# Shaping a minibinder against coronafacic acid dehydratase

The target was coronafacic acid dehydratase from Streptomyces.

Target sequence: MADTEPRQMGFTEIKEWVRHRYPVNYLDRITDWTPGESLTALFNVSGSLPCLVGHFPERAILPSSSTMMAFAQCGIVLYQLSTRKLRDDEITLMGNSTISSRRILVPGDQITLHISCDRLRDNYLRFTGTAYVDGEVASRVRTSLIRKKVADLGPQLW

Starting binder: NSRRELQELIDDNEDAIEELPDELQRRLGAMMVNLWIEAIRPLDDGAYLLEGTVEANGKTRTVRAIIKDGRLVSAEID

Computed backbone of the complex, before any changes:
């Protein structure tokens, strides 16, 4: 059997795993994963990201909320790889979260996002994430995702 | 000391530094804690002073934390 190159998941394939779309789909590539354990992805910070229009007009700095969303998308993929794909009537909700940042993230940065599973249950993933730029830690996150049926979200008030 | 040496000492205390967001979340009773670490510097007694900003419950506050012997010793929120 010939040696297999490490499998990667490209941008188009990621759309099969994550429902987020422009302007909030942040993952460009998934470069490694081990179900139940970990996942690594790439997020390239483009100067054309819509969140940078207002954050800030004179100095484009990626908001921490965008970094958190990118980690959530990593978690959504790892959760499904570790259990099963979400059904059409299911979503994930983010639980209590912390993020700590050690440097700013700016256009031109390539962020390597690594997440590791802290706890996995049938409907639940808790994980720790680390964002790297040029091999240095830029931020860390701790958060969780819970799978729910849309019907169980209570009254529609939108 | 060199920047590399300081970074290595910070890496050696990573667990203690990562305890801080959880401690802040507990103390502030917040669903989301956004901590910005602005500076980490050594103190004369082998401890480290971490200075940062925390955003939680719609408010932004200053944080000063002491890390010693790989443990979070104290955190002050202004």
């Amino acid at each position: 059997m010939a040696d297999t190159e490490p499998r990667q998941m490209g941008f188009t394939e990621i759309k099969e795993w994550v429902r987020h779309r422009y302007p909030v789909n942040y993952l460009d590539r998934i470069t490694d994963w081990t179900p139940g354990e970990s996942l690594t992805a790439l997020f390239n910070v483009s100067g054309s990201l819509p969140c940078l229009v207002g954050h800030f007009p004179e100095r484009a700095i990626l908001p921490s909320s965008s970094t958190m969303m990118a980690f959530a998308q990593c978690g959504i993929v790892l959760y499904q790889l570790s259990t099963r794909k979400l059904r059409d009537d299911e979503i994930t909700l983010m639980g209590n979260s912390t993020i700590s940042s050690r440097r700013i993230l700016v256009p031109g940065d390539q962020i390597t996002l690594h997440i590791s599973c802290d706890r996995l249950r049938d409907n639940y993933l808790r994980f720790t994430g680390t964002a790297y730029v040029d091999g240095e830690v830029a931020s860390r996150v701790r958060t969780s995702l819970i799978r729910k049926k849309v019907a169980d979200l209570g009254p529609q008030l939108w | 000391n060199s920047r590399r040496e300081l970074q290595e000492l910070i890496d050696d205390n990573e667990d203690a530094i990562e305890e801080l967001p959880d401690e802040l979340q507990r103390r502030l009773g917040a669903m989301m804690v956004n901590l910005w670490i602005e500076a980490i510097r050594p103190l004369d007694d082998g401890a480290y002073l971490l200075e940062g900003t925390v955003e939680a419950n719609g408010k932004t506050r200053t944080v000063r934390a002491i890390i010693k012997d790989g443990r979070l010793v104290s955190a002050e929120i202004d």

All structures and changes in binding described here were computed, not measured.

## The binder's first helix and first strand

The first mutant combined Q25N in the binder's first helix with L35K in its first strand. Neither old residue had assignable contacts, because the starting design could not be placed reliably on the target. The mutant was predicted to bind worse. It had no reliable placement either, so contacts could not explain the loss, and the start remained the working design.

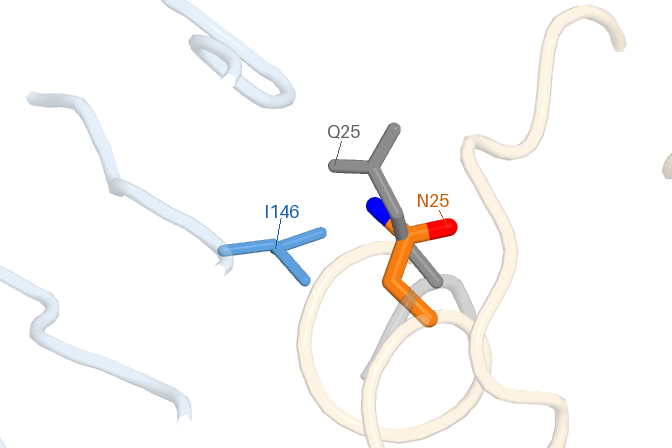
Q25N near target I146, with the old binder laid onto the new pose, the old side chain gray, the new one orange and the target blue. Each close-up shows one of several predicted models, with close polar atoms joined by dashes; the text goes by what most predictions agree on, which may be fewer bonds.

Next came E18D in the helix with N34H and I40M in the strand, again with no earlier contacts to go by. Predicted affinity was higher, and all three swaps entered the working design. The binder now had a defined position. D18 formed a salt bridge with target R140 and a backbone hydrogen bond to target R142. H34 hydrogen-bonded to target S64 and S101 and lay against I99, while M40 made no lasting contact. D18 and H34 plausibly anchored helix and strand respectively, though neither was tested alone.

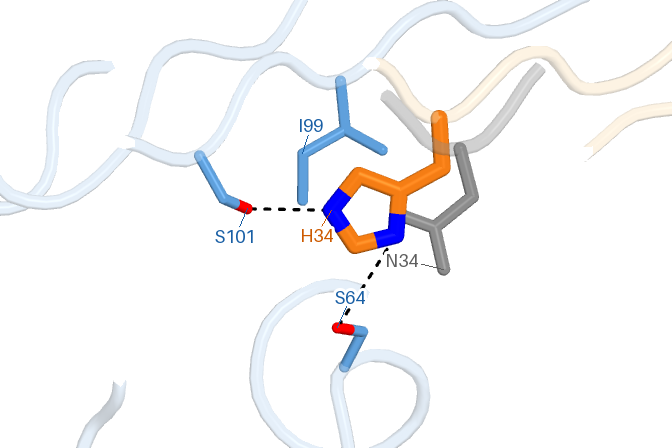
N34H with target S64, I99 and S101.

Q7E, I10V and D18E all fell in the helix. Q7 had grazed target R102 and V137, I10 had rested on target R102, and D18 had engaged target R140 and R142. The mutant came out behind in the prediction and had no dependable pose. Glutamate kept the charge at position 18, so its extra length may have spoiled the fit, but the other swaps could equally have been responsible.

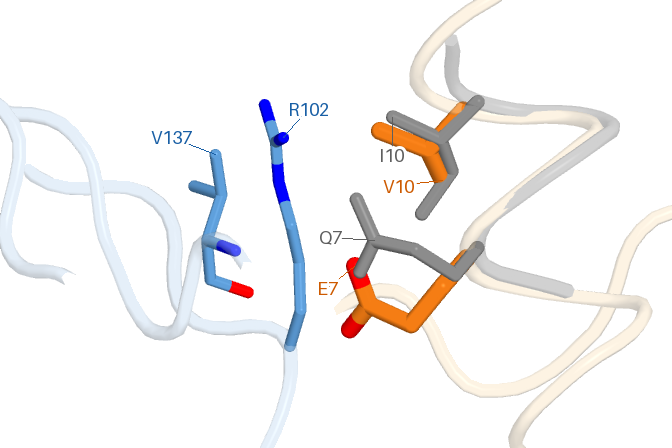
Q7E and I10V laid onto the earlier pose, beside target R102 and V137.

## The strand pairing and its flanks

H34Y and L35F changed neighbours in the strand. H34 had hydrogen-bonded to target S64 and S101, while L35 had paired its backbone with target I99 and S101 and leaned on S100. Predicted affinity was far lower, and the binder's position became uncertain. Two larger aromatic side chains may have crowded the closely paired strands.

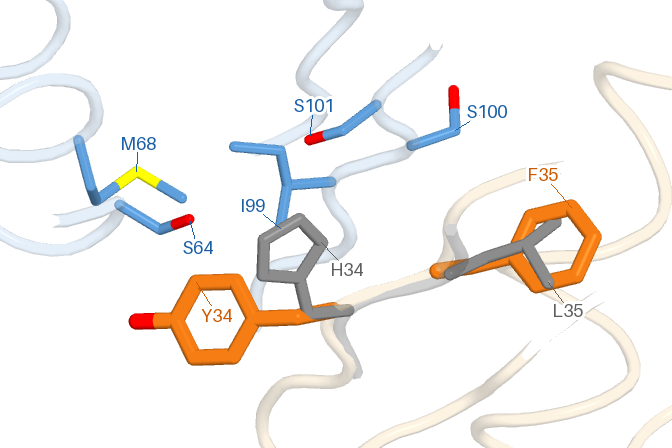
H34Y and L35F on the earlier pose, with target S64, M68, I99, S100 and S101.

Another mutant joined I10D in the helix to M32N and H34V in the strand. I10 had touched target R102, M32 had nestled against target M68 and S97, and H34 had bonded to the two target serines at 64 and 101. The modelled interface deteriorated, leaving no clear binding mode. Valine cannot make histidine's side-chain hydrogen bonds, and asparagine probably suited target M68 less than methionine did.

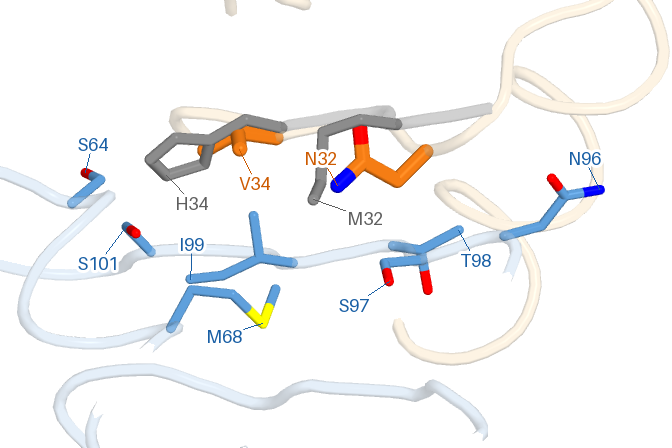
H34V and M32N on the earlier pose, with target residues including S64, M68, S97 and S101.

I10E and D18E in the helix were then tried with L35G in the strand, altering contacts with target R102, R140 and R142 and with the target's I99 to S101 stretch. This mutant was predicted to bind much worse and could not be placed with confidence. Glycine retains the backbone groups needed for pairing, but its flexibility and missing side chain may have loosened the strand.

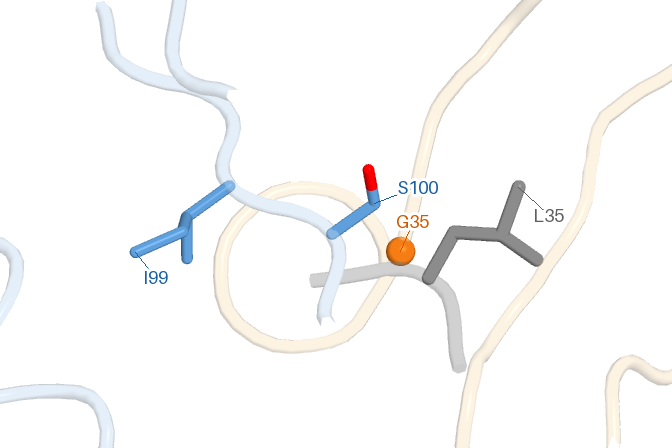
L35G beside target I99 and S100.

R3L and D22E in the helix accompanied I37R in the strand. R3 had sat near the like charge of target R103, D22 had salt-bridged target R142, and I37 had paired its backbone with target S101. The combination came out far behind in the prediction, with no settled pose. Any relief of repulsion was apparently outweighed, perhaps by the longer acid or by a charge replacing a strand-favoring isoleucine.

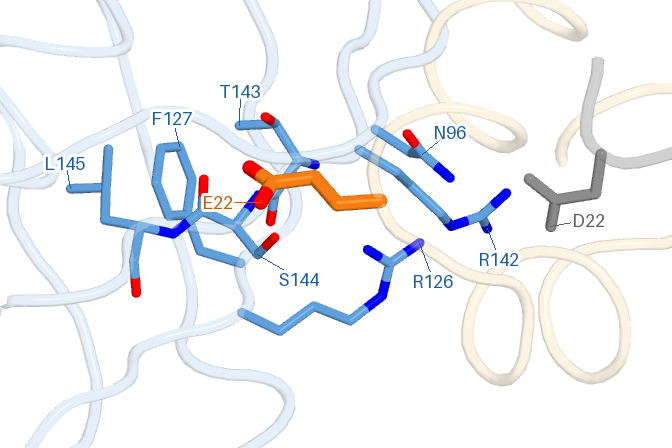
D22E on the earlier pose, with target R142 and neighbours including N96, R126 and S144.

Q7F replaced a helix residue that had brushed target R102 and V137, and V33S a strand residue whose backbone had paired with target S97 and I99. Predicted affinity was much lower, and no trustworthy complex emerged. Serine favors strands less than valine does, and phenylalanine may have been awkward among the target's charged side chains.

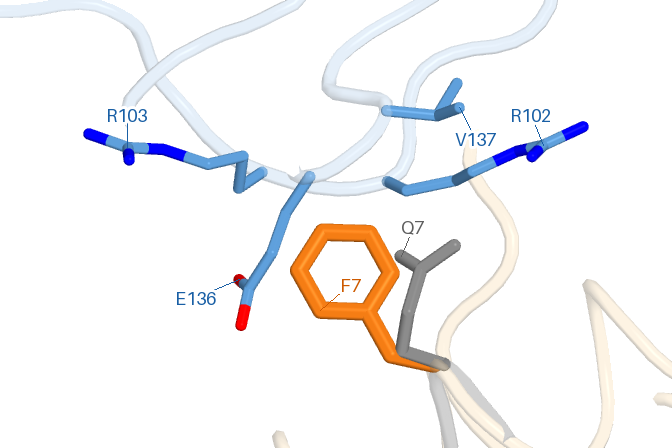
Q7F on the earlier pose, among target R102, R103, E136 and V137.

## The helix face, the loop and the adjoining strand

I10A and E14I lay a helical turn apart. I10 had packed against target R102, and E14 had both touched and salt-bridged target R140. The modelled interface improved greatly, and both swaps were carried forward. A10 still touched target R102, I14 lay along target R140 without the salt bridge, and binder Q7 gained a hydrogen bond to R102. The smaller alanine may have let that arginine settle within reach of Q7.

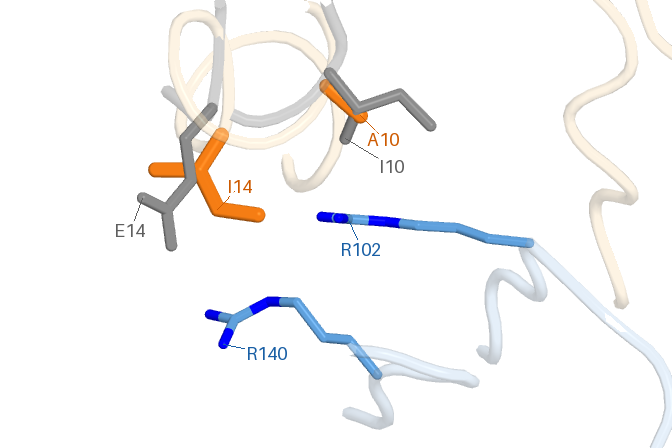
E14I and I10A with target R102 and R140.

The next mutant carried P21A in the helix, M31S in the loop and A47V in the second strand. P21 had touched target T98, M31 had made a backbone hydrogen bond with target S97, and A47 had no steady partner on the target. It was predicted to bind better and became the working design. Those contacts stayed as they were, while binder M32 additionally reached target I99. Removing proline may have relaxed the helix, but no single swap could be credited.

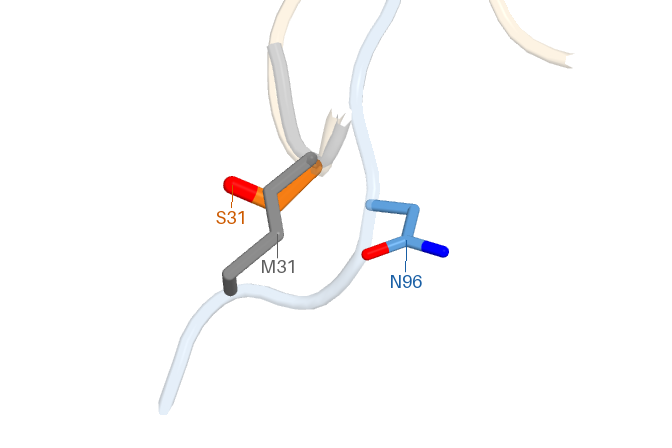
M31S beside target N96.

A10K and I14L in the helix came with W36Y in the strand. A10 and I14 had rested on target R102 and R140, and W36 on target S101 and I104. Predicted affinity fell far below that of the working design, and the pose became unreliable. Lysine beside target R102 probably brought repulsion, and tyrosine offered less surface for packing than tryptophan.

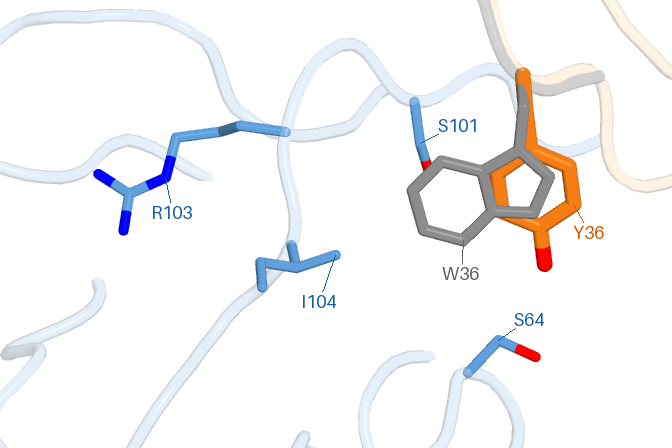
W36Y on the earlier pose, with target S64, S101, R103 and I104.

D18Y was combined with M32I and H34Q. In the helix, D18 had salt-bridged target R140 and touched R142. In the strand, M32 had met target M68, S97 and I99, and H34 target I99 and S101. The modelled interface deteriorated sharply, with no convincing placement. Losing the acid was one likely cost, and the strand replacements may have lacked methionine's reach and histidine's flat ring.

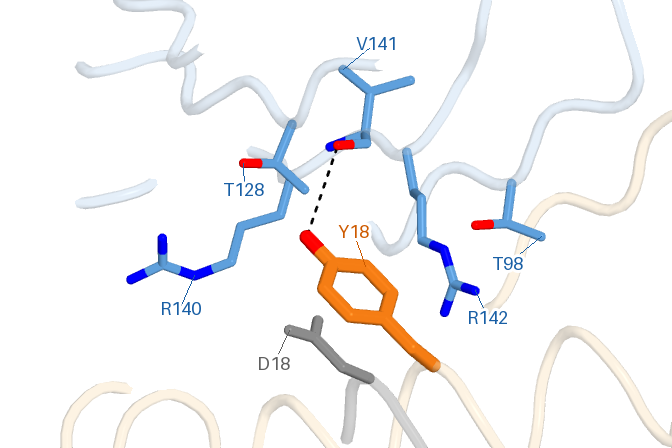
D18Y with target T98, T128, R140, V141 and R142.

I14E restored glutamate where isoleucine had lain on target R140. It came with D12E in the helix and T62R in the third strand, neither at a position in steady contact with the target. Predicted affinity was essentially unchanged, and the working design was kept. E14 regained its salt bridge, while E12 and R62 found no lasting partners. Position 14 thus seemed to accept either residue, hinting that I10A had mattered more in the earlier pair, although the accompanying swaps blurred the comparison.

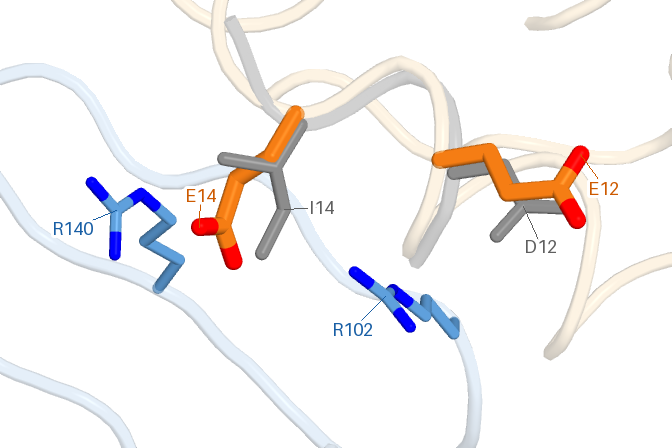
I14E and D12E with target R102 and R140.

I14Y in the helix was tested with V33F and W36F in the strand. I14 had contacted target R140, V33 had paired with target S97 and I99 and touched T98, and W36 had covered target S101 and I104. The mutant was predicted to bind far worse, and its position was unresolved. Rings at 14 and 33 may have been too bulky, while the smaller ring at 36 may have given up packing.

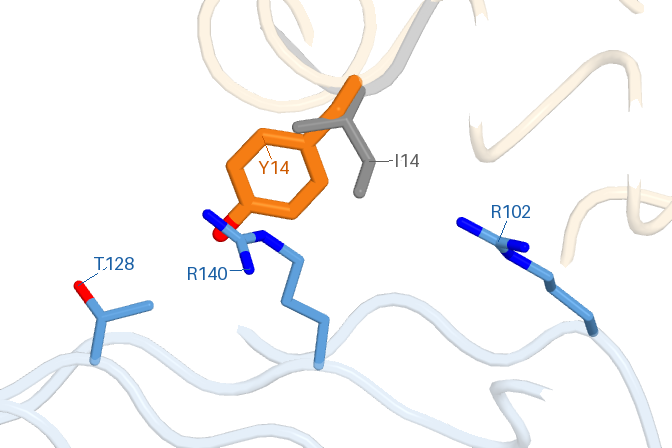
I14Y on the earlier pose, near target R102, T128 and R140.

## Polar helix contacts and the patch at target M68

Q7M and A21D in the helix were joined by I37L in the strand. Q7 had hydrogen-bonded to target R102 and the backbone of V137 while touching E136. A21 had sat against target T98, and I37 had paired with target S101. In the prediction this mutant came out far behind, without a credible pose. Methionine could not replace glutamine's hydrogen bonds, and aspartate probably fitted poorly where alanine had packed.

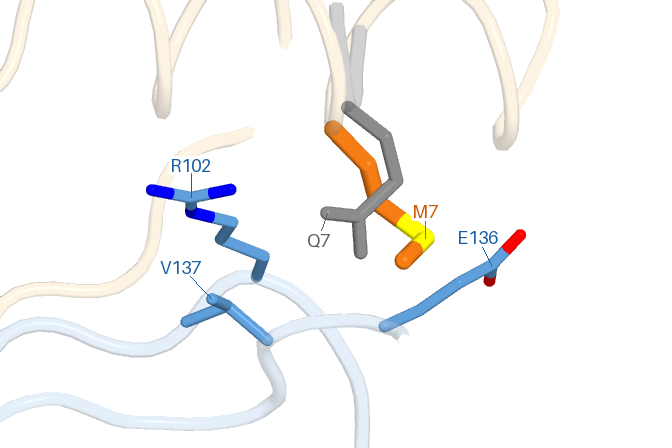
Q7M on the earlier pose, with target R102, E136 and V137.

A10S, D11E and Q25N ran along the helix. A10 had touched target R102, D11 had salt-bridged it, and Q25 had hydrogen-bonded to the backbone of target S97 while lying on T98. Predicted affinity was far lower. S10 and N25 kept their packing, but N25 lost the hydrogen bond, and E11 traded the salt bridge for contact with target V137. Binder Q7 lost its bond to target R102, and M32 its contact with target I99. New contacts from binder W36 and I37 to target R103 and R102 did not compensate. Side-chain length seemed to matter even when the functional group was preserved.

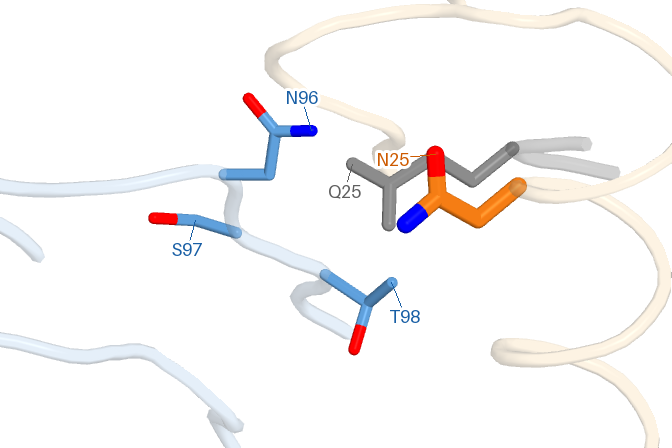
Q25N with target N96, S97 and T98.

R3K and D22N changed helix residues that by now salt-bridged target E136 and R142, respectively, while M32E changed the strand residue lying on target M68, S97 and I99. The modelled interface deteriorated badly. K3 had no steady contact, N22 made only a hydrogen bond to target R142, and E32 retained only target M68. Binder H34 shifted its packing from target S101 to S64, and Q7 lost its bond to target R102. Losing salt bridges while putting a charge on a nonpolar patch probably explained the decline.

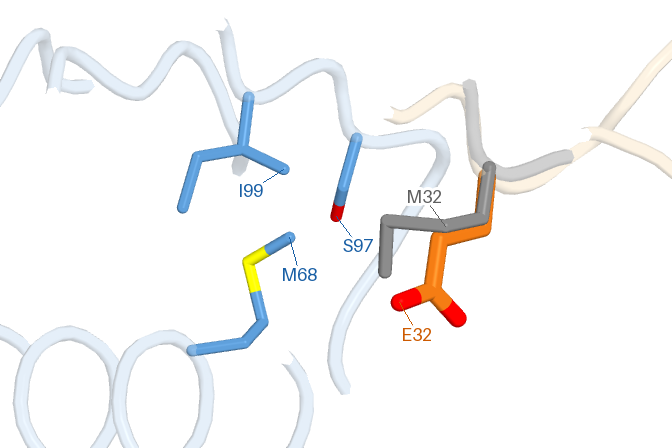
M32E with target M68, S97 and I99.

I14Y and Q25E in the helix were paired with M32D in the strand. I14 had packed against target R140, Q25 had bonded to the backbone of target S97, and M32 had covered the patch at target M68 and I99. The mutant was predicted to bind much worse and had no well-defined pose. Glutamate lacks glutamine's hydrogen-bond donor, and aspartate was probably too short and too polar for that patch.

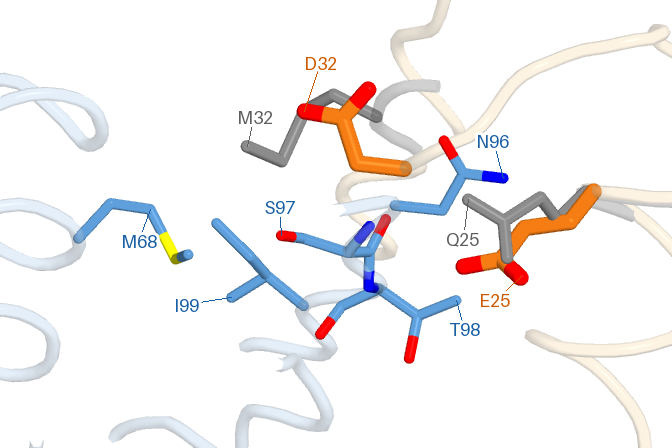
M32D and Q25E on the earlier pose, with target M68, N96, S97, T98 and I99.

## The whole interface

The best design carried I10A, E14I, E18D, P21A, M31S, N34H, I40M and A47V. It was predicted to bind far better than the start, with a confidently modelled interface.

Final binder: NSRRELQELADDNIDAIDELADELQRRLGASMVHLWIEAMRPLDDGVYLLEGTVEANGKTRTVRAIIKDGRLVSAEID

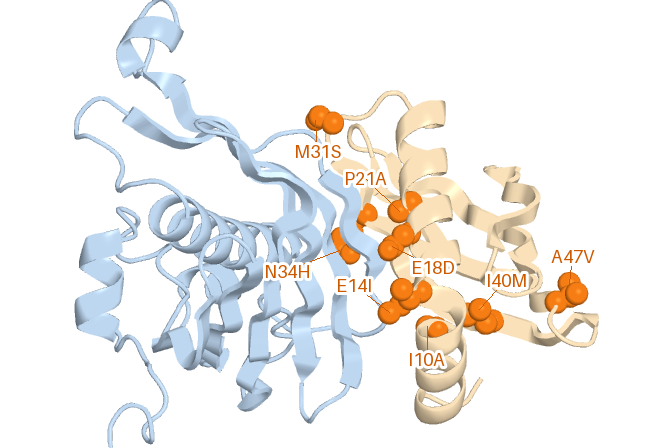
The final complex, with the target pale blue, the binder pale orange and the side chains that differ from the start as orange spheres.

The predictions favored a binder whose residues 31 to 37 paired, backbone to backbone, with target S97 to S101. The preferred strand had V33, L35 and I37 at the pairing positions, a long nonpolar M32 against target M68 and I99, a hydrogen-bonding H34 at target S101, and a broad W36 over target I104.

Along the helix, they favored short acids at 11, 18 and 22 facing target R102, R140 and R142, arginine at 3 opposite target E136, and glutamines at 7 and 25 to reach the target's backbone. Small alanines suited 10 and 21, and either isoleucine or glutamate served at 14.

Because the swaps came in groups, the warnings remained inferences. The predictions argued against charge at 10, 21 or 32, glycine, serine or extra bulk in the middle of the strand, and changes in the length of polar side chains that already reached their partners.